The target is a ubiquinone biosynthesis protein from Pelagomonadales, possibly a single domain of it: MRTTLCAAFASIAAALRTTHRRALLLSPASLYPLAVRAEPLPSGRKELYALVADARRQLDPVPGLLEARKWDSVRAILITPPLSDCWGKNARPLLRDFAAALGDSGGDELAALEAREDAMSHLRYLDMAVYNNVFSPAGGDAAVSASKDLVRQYVELPAQELAASTKALDILVDLGKVK

The starting binder is a nanobody (VHH): EVQLVESGGGLVQPGGSLRLSCAASGRTDFIYITAWFRQAPGQEREFVAGIDWLGINTLYADSVRGRFTNSRDNSKNTLYLQMNSLRAEDTAVYYCAALDWPEGPPHLSESDVDYWGQGTLVTVSS

Modelled complex:
């Protein structure tokens, strides 16, 4: 049952990913649904700020999900826009455009760009850490290492990356509140 | 694009050891899993060993478990396959492989691989 459910979700995601990659390699634009191609971001500071604030709020349930070891649920949050636009491989340039909009309106563009780099890096490592816990949490040959490596993998690493990601997004939200 | 370059193949006697390297370059930010595959003459390419980018989780094909060790060097963006107790049936071209931002649990088949190296030949012969 668990394998069947994972295979069903992986099959849908893999089919979409496989179709998307094969379509790129074969170049048939008709294989890309319009919704797969991200809609343009708004251009105004207020609308961009709302998306950044929404991204920050997407992290609110994550501490509890990490404690409950709901790795798939955490990952589902991380890959969902607008949060995925802060870090993902196919991200819309949300934080870059927000920083530019801050600069255009007298805000601190440099601080926003620094926080953007922190958010991108730590959200990526958070997703990697969560994915690693799904990949092979206890069964690999290298995982026969001491119990402190297991605690670090499951508890400390994801918690550290979440804290840093949250801090970076909090800075961005605070910068958007000024002026 | 990601580029993968294998090295370290060669001729070795049964029972011997060999260490393969795979240097990764380019846009590696979203490479979550790297793996080794091998292809013996007349055979399909088969999974050998996999490791996540953090170096924490490893997986081995049953045929190599206990003899091969996958590892990585973060400072050099380089992955290694230490092969011990080599046998004639280990003779193959060994390929480095990378999975780019996988959406679900990996099945570690050829169809999951986004980038391939060109391969390095390992020959185990008396």
């Amino acid at each position: 049952m668990r394998t069947t459910l994972c295979a069903a979700f992986a099959s849908i995601a893999a089919a979409l990913r496989t179709t998307h990659r094969r379509a790129l390699l074969l170049s048939p634009a008709s294989l890309y649904p319009l919704a797969v191609r991200a809609e343009p971001l708004p251009s105004g500071r207020k609308e961009l700020y709302a998306l950044v604030a929404d991204a920050r709020r997407q992290l609110d349930p994550v501490p509890g999900l990490l404690e409950a070891r709901k790795w798939d649920s955490v990952r589902a949050i991380l890959i969902t826009p607008p949060l995925s636009d802060c870090w993902g491989k196919n991200a819309r340039p949300l934080l870059r455009d927000f920083a530019a909009a801050l600069g255009d309106s007298g805000g601190d563009e440099l601080a926003a760009l620094e926080a953007r780099e922190d958010a991108m890096s730590h959200l990526r490592y958070l997703d990697m850490a969560v994915y690693n816990n799904v990949f092979s949490p206890a069964g690999g040959d290298a995982a026969v290492s001491a119990s402190k490596d297991l605690v670090r993998q499951y508890v400390e690493l994801p918690a550290q990356e979440l804290a840093a990601s949250t801090k970076a997004l909090d800075i961005l939200v605070d910068l958007g509140k000024v002026k | 694009e990601v580029q993968l370059v294998e090295s370290g193949g060669g001729l070795v006697q049964p029972g011997g050891s060999l260490r393969l390297s795979c240097a990764a370059s380019g846009r590696t930010d979203f490479i979550y899993i790297t793996a080794w595959f091998r292809q013996a003459p007349g055979q399909e390419r088969e999974f050998v060993a996999g490791i996540d980018w953090l170096g924490i989780n490893t997986l081995y094909a049953d045929s190599v478990r206990g003899r091969f060790t996958n590892s990585r060097d973060n400072s050099k963006n380089t992955l290694y396959l230490q092969m011990n107790s080599l046998r004639a049936e280990d003779t193959a071209v060994y390929y480095c492989a990378a999975l780019d931002w996988p959406e679900g649990p990996p099945h570690l088949s050829e169809s999951d691989v986004d980038y391939w190296g060109q391969g390095t030949l390992v020959t185990v012969s008396s």

The site centres on the target's helical residues R124 to F135, flanked by R75 and a loop bearing W87, G88 and K89. Numbering is sequential along each chain, not by an antibody scheme. All structures and binding changes here are computer predictions, with nothing measured at the bench. Each candidate mutates the incumbent, the best design so far.

## Candidate 1

Verdict on I33P/W101P? Detrimental, by prediction.

In CDR3, W101 lies against the target's W87, G88 and K89. Proline leaves that loop for target M128 and Y131, and the binder docks differently. In CDR1, P33 keeps isoleucine's partners, target Y131 and F135, and adds M128. Losing the broad indole surface may be costly, though either proline could also strain its loop.

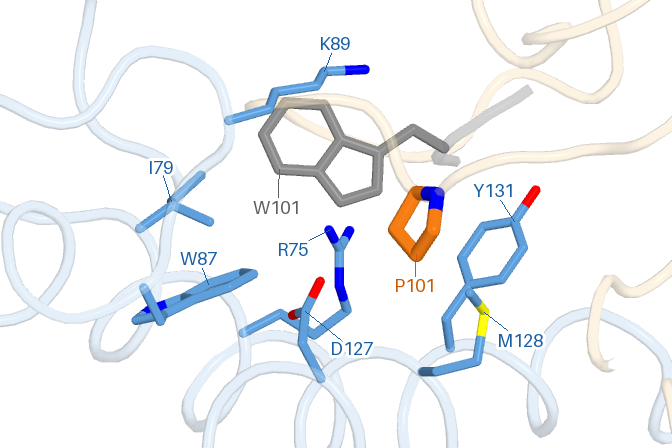
W101P near target W87, K89, M128 and Y131, with the old side chain gray, the new one orange and target residues blue. The close-ups each come from a single predicted structure, whose polar contacts are dashed; the description keeps to bonds found in a majority of the models.

## Candidate 2

Is the Y32W/T58Y variant predicted to be the better binder? No, far worse.

CDR1's Y32 hydrogen-bonds to target D127 and nestles against M128 and Y131, while CDR2's T58 has no consistent partner. The variant yields no reliable docking. Tryptophan is larger and lacks tyrosine's hydroxyl, a plausible problem, but T58Y may contribute.

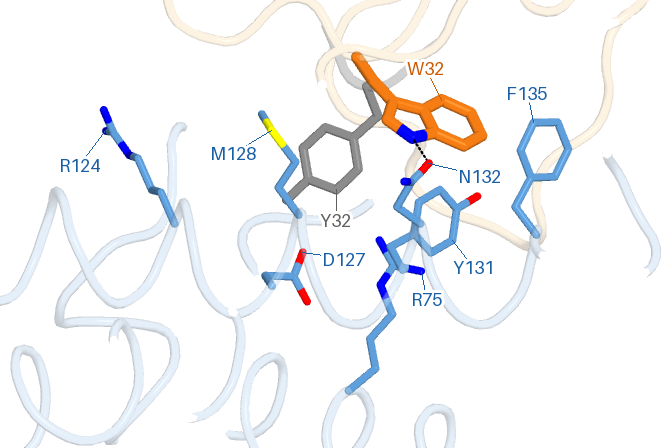
Y32W beside target D127, M128 and Y131.

## Candidate 3

Judge W53Y/E103Q: does predicted binding drop? No, it climbs, making this the incumbent.

In CDR2, W53 touches only target M128, whereas tyrosine reaches Y125, M128 and N132. In CDR3, E103 contacts target R17 and forms a backbone hydrogen bond to R75; glutamine merely grazes R75 and I79. The smaller ring may sit better along the helix, although neither mutation is tested alone.

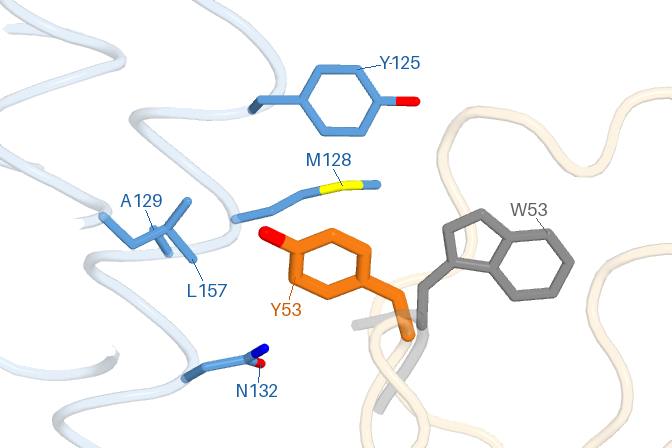
W53Y among target Y125, M128 and N132.

## Candidate 4

Keep, cut or indifferent on I33L/D52R? Cut; modelled binding worsens.

Leucine gives up I33's packing on target Y131 and F135 and only brushes N132. In CDR2, arginine still touches target N132 but lacks D52's hydrogen bond to it. As the binder shifts, its L54 gains target Y125, M128 and A129, while its D100 loses packing on K89. The gains apparently cannot cover the losses.

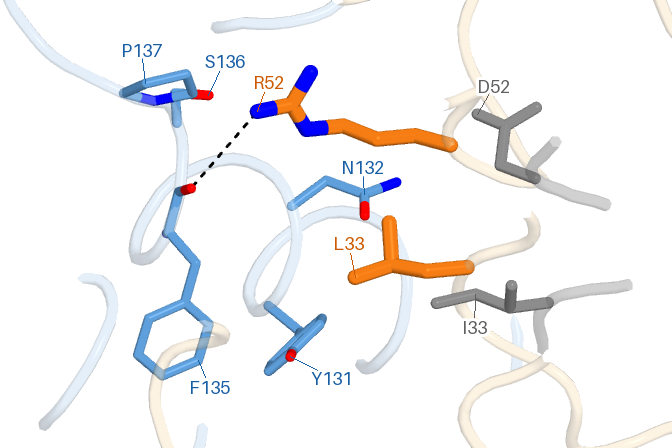
D52R and I33L near target Y131, N132 and F135.

## Candidate 5

Is F30N/D52E expected to bind the target worse? Yes, far worse.

CDR1's F30 spans target W87, G88, K89 and R124. Asparagine retains only R124, adding a hydrogen bond there. Glutamate at 52 touches target N132 and F135 but drops aspartate's hydrogen bond. The binder moves, and its D29 and G104 lose backbone hydrogen bonds to target R124 and Y131. A small polar group probably cannot replace the ring's coverage, though both mutations are suspects.

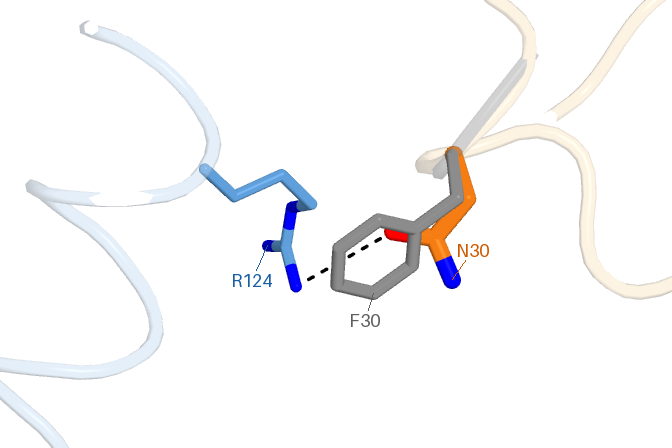
F30N beside target R124, with the old binder laid onto the new pose.

## Candidate 6

Verdict on F30K/P105D? Strongly detrimental in the prediction.

No dependable complex emerges. Lysine replaces the ring that lies between target K89 and R124, where another positive charge may be repelled. CDR3's P105 only skims target Y131 and V134, but aspartate could loosen the loop and bring charge to a nonpolar patch.

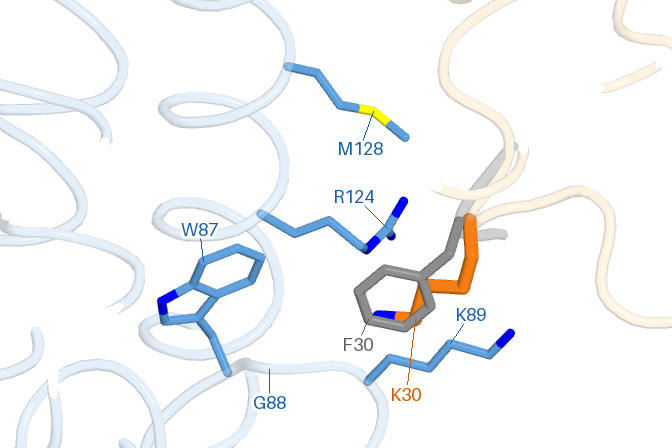
F30K near target W87, K89 and R124, with the variant laid onto the earlier design's pose.

## Candidate 7

Is L54F/L108Y predicted to be the better binder? Yes, and it takes over as incumbent.

CDR2's L54 reaches only target L157; phenylalanine also covers Y125, M128 and A129. With a shift in pose, binder D29 packs against target R124, and binder I56 against R152 and Q153. CDR3 position 108 has no stable contact before or after. Fuller hydrophobic packing at 54 is the likelier explanation, but it is not isolated.

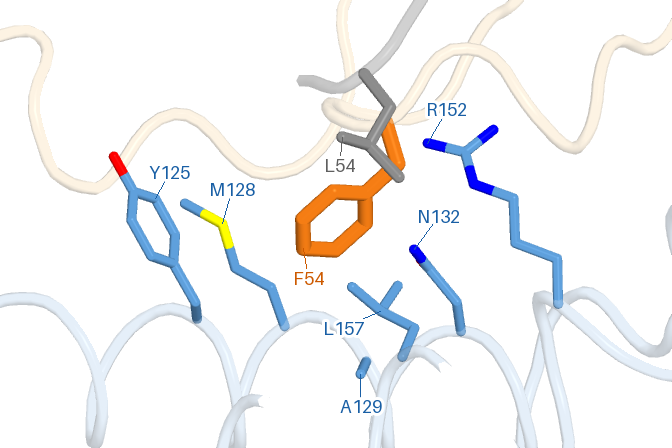
L54F among target Y125, M128, A129 and L157.

## Candidate 8

Judge D29V/Y32W: does predicted binding drop? Yes, steeply.

In CDR1, D29 packs against target R124 and makes a backbone hydrogen bond to it, while Y32 engages D127, M128 and Y131. The variant cannot be placed with confidence. Y32W has now fared badly with two different partners, which casts suspicion on it, though valine also removes a negative charge beside the target's arginine.

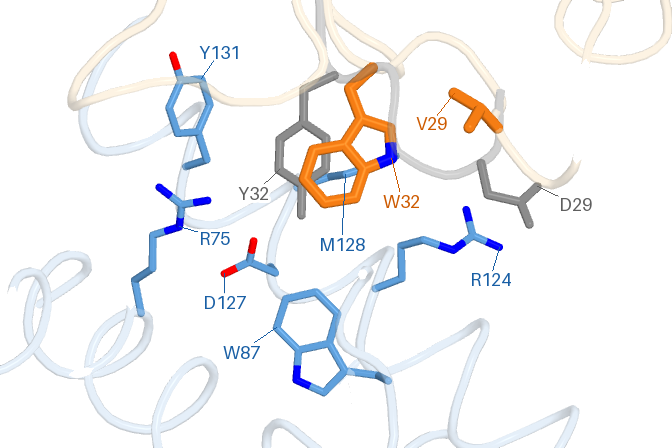
Y32W and D29V near target R124, D127 and Y131, with the variant laid onto the earlier design's pose.

## Candidate 9

Keep, cut or indifferent on F54L/P105Y? Cut; computed binding weakens.

Leucine at 54 retreats to target L157 alone. Tyrosine at 105 trades proline's contact with target F135 for I12, A13, Y131, V134 and a hydrogen bond to D72. The binder shifts, its I56 leaving target R152 and Q153 and its N57 losing a hydrogen bond to Q153. The new CDR3 contacts seemingly do not repay CDR2's losses.

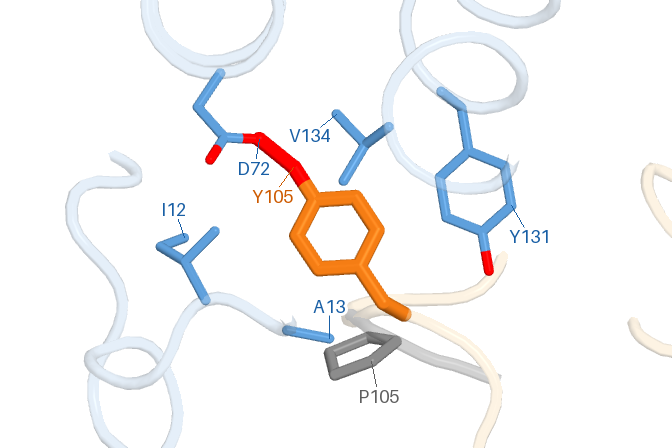
P105Y near target I12, A13, D72, Y131 and V134, with the old binder laid onto the new pose.

## Candidate 10

Is D52N expected to bind the target worse? Yes, worse.

Asparagine has almost the same shape as aspartate and still rests on target N132, but the hydrogen bond disappears. This lone mutation suggests that a side chain filling this space is a poorer fit without that bond.

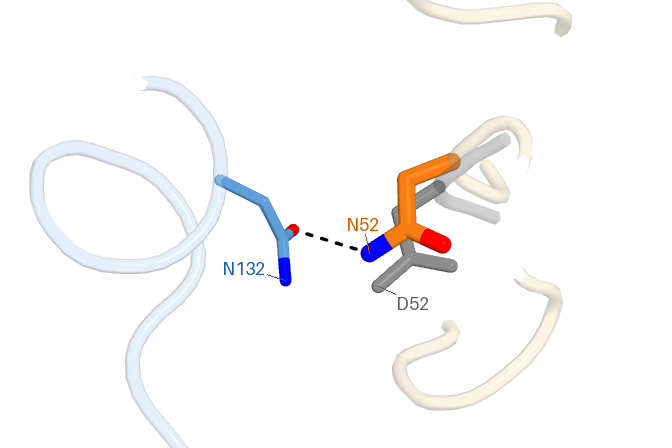
D52N beside target N132.

## Candidate 11

Verdict on Y32N/P105K? Predicted to be severely detrimental.

No trustworthy binding mode is found. Asparagine is probably too short to reproduce Y32's bond to target D127 and its packing on M128 and Y131. Lysine also replaces the proline that rests on target F135, so the cause remains ambiguous.

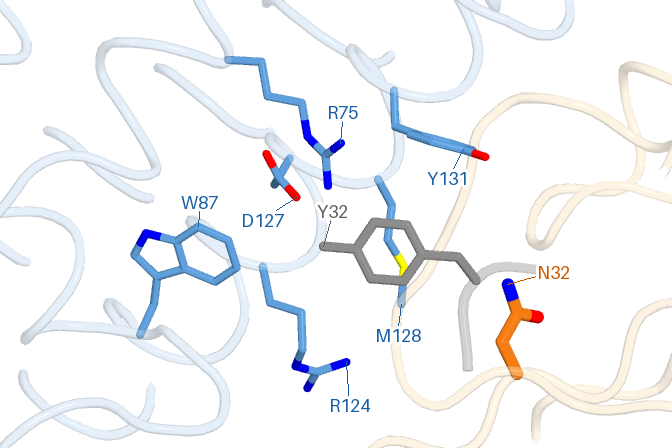
Y32N near target D127, M128 and Y131, with the variant laid onto the earlier design's pose.

## Candidate 12

Is D100E/P102E predicted to be the better binder? No, much worse.

In CDR3, glutamate at 100 preserves aspartate's salt bridge to target K89. At 102, proline's backbone hydrogen bond to target R75 and its packing on Y131 give way to a faint contact with N90. That points toward P102E as the larger problem, without proving it.

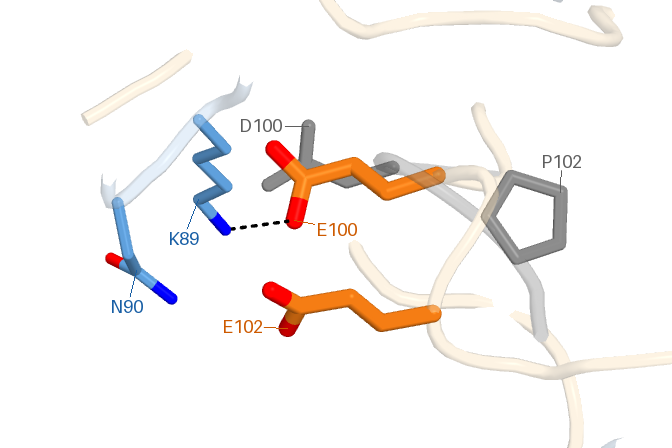
P102E and D100E near target K89 and N90, with the old binder laid onto the new pose.

## Candidate 13

Judge D52G: does predicted binding drop? No, it climbs, and this becomes the incumbent.

Glycine gives up the hydrogen bond to target N132 and hardly contacts it, but the binder resettles. Its I33 gains target F135, its I56 bonds backbone to backbone with G139, and its N57 bonds to N132's backbone. Some contacts with target R124, R152 and Q153 are lost. Arginine, glutamate and asparagine all drop the same bond while still occupying space, so glycine's advantage may be the room or flexibility it provides.

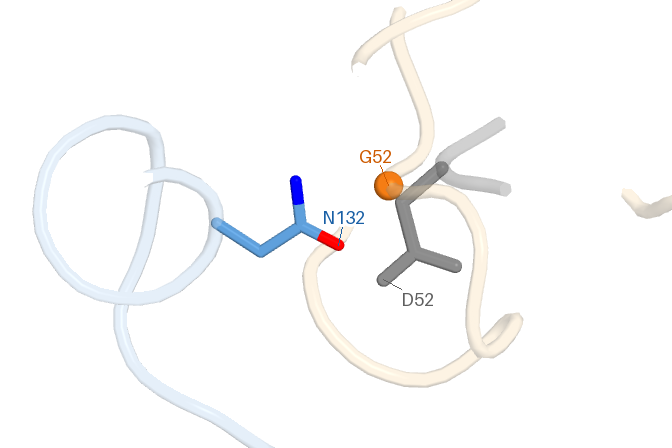
D52G beside target N132.

## Candidate 14

Keep, cut or indifferent on P102G? Cut; predicted binding worsens.

Glycine retains the backbone hydrogen bond to target R75 but loses proline's packing on Y131. Nearby, binder W101 loses target G88, and binder G104 loses its backbone bond to Y131. Proline probably both covers Y131 and holds CDR3 in shape, consistent with glutamate's poor showing here.

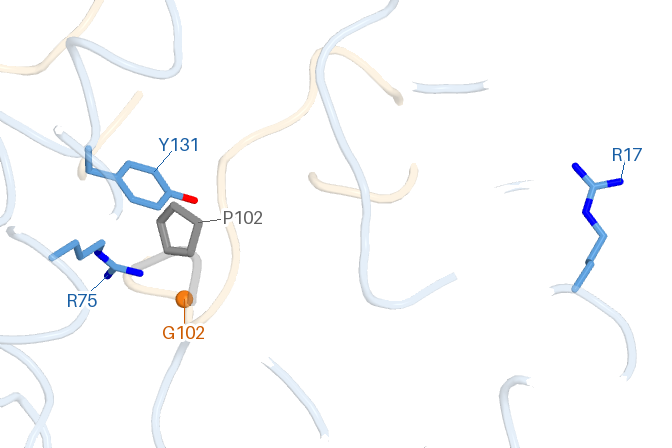
P102G near target R75 and Y131.

## Candidate 15

Is N57G expected to bind the target worse? No, about equally, so the incumbent stays.

CDR2's N57 hydrogen-bonds to target N133 and the backbones of N132 and S136; glycine makes only a backbone bond to S136. The binder shifts, its F47 gaining target F135 while its I56, T58 and G104 lose backbone hydrogen bonds. The contacts do not explain why these losses cost so little.

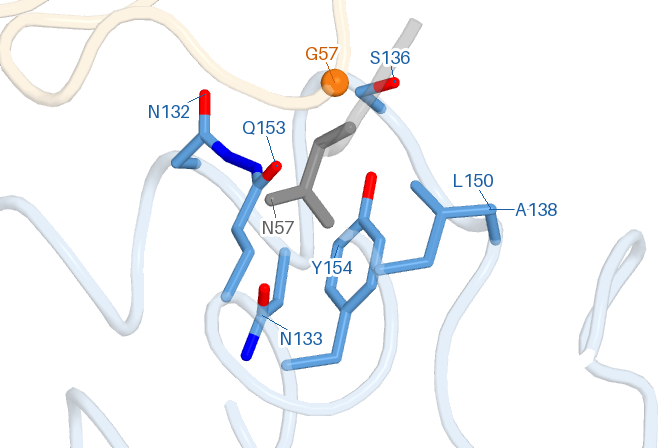
N57G near target N132, N133 and S136.

## The resulting design

Candidate 13 is the overall best, carrying D52G/W53Y/L54F/E103Q/L108Y. It is predicted to bind far better than the start, with a confidently modelled interface: EVQLVESGGGLVQPGGSLRLSCAASGRTDFIYITAWFRQAPGQEREFVAGIGYFGINTLYADSVRGRFTNSRDNSKNTLYLQMNSLRAEDTAVYYCAALDWPQGPPHYSESDVDYWGQGTLVTVSS

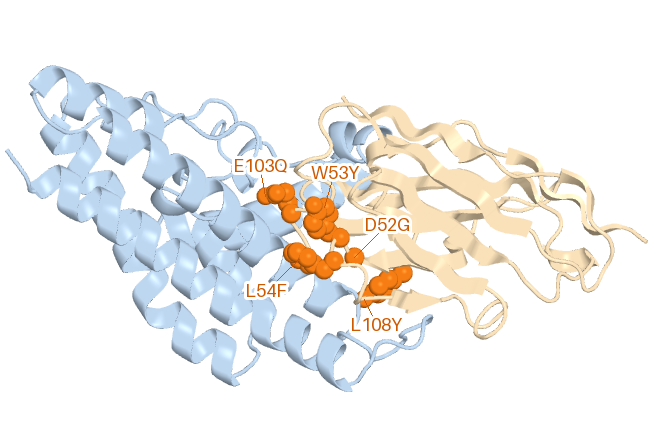
The whole final complex, with the target pale blue, the binder pale orange and side chains that differ from the start as orange spheres.

## What this target wants

The predictions favor aromatic coverage of the target's central helix: binder Y32 on D127, M128 and Y131, Y53 on Y125 and M128, and F54 extending to A129 and L157. Binder I33, P106 and, in the final pose, Y108 add packing on target F135. The target's W87 to K89 loop is met by the rings of binder F30 and W101, with acidic D100 pairing with K89. Framework residues Y60 and R65 reach target D141, though neither is tested.

The clearest evidence, from single mutations, favors glycine at binder position 52 and proline at 102, while N57's side chain appears dispensable. Avoid asparagine at 52 and glycine at 102. Paired mutations argue less decisively against long side chains at 52, polar residues at 30, and replacing Y32, I33, W101 or P105.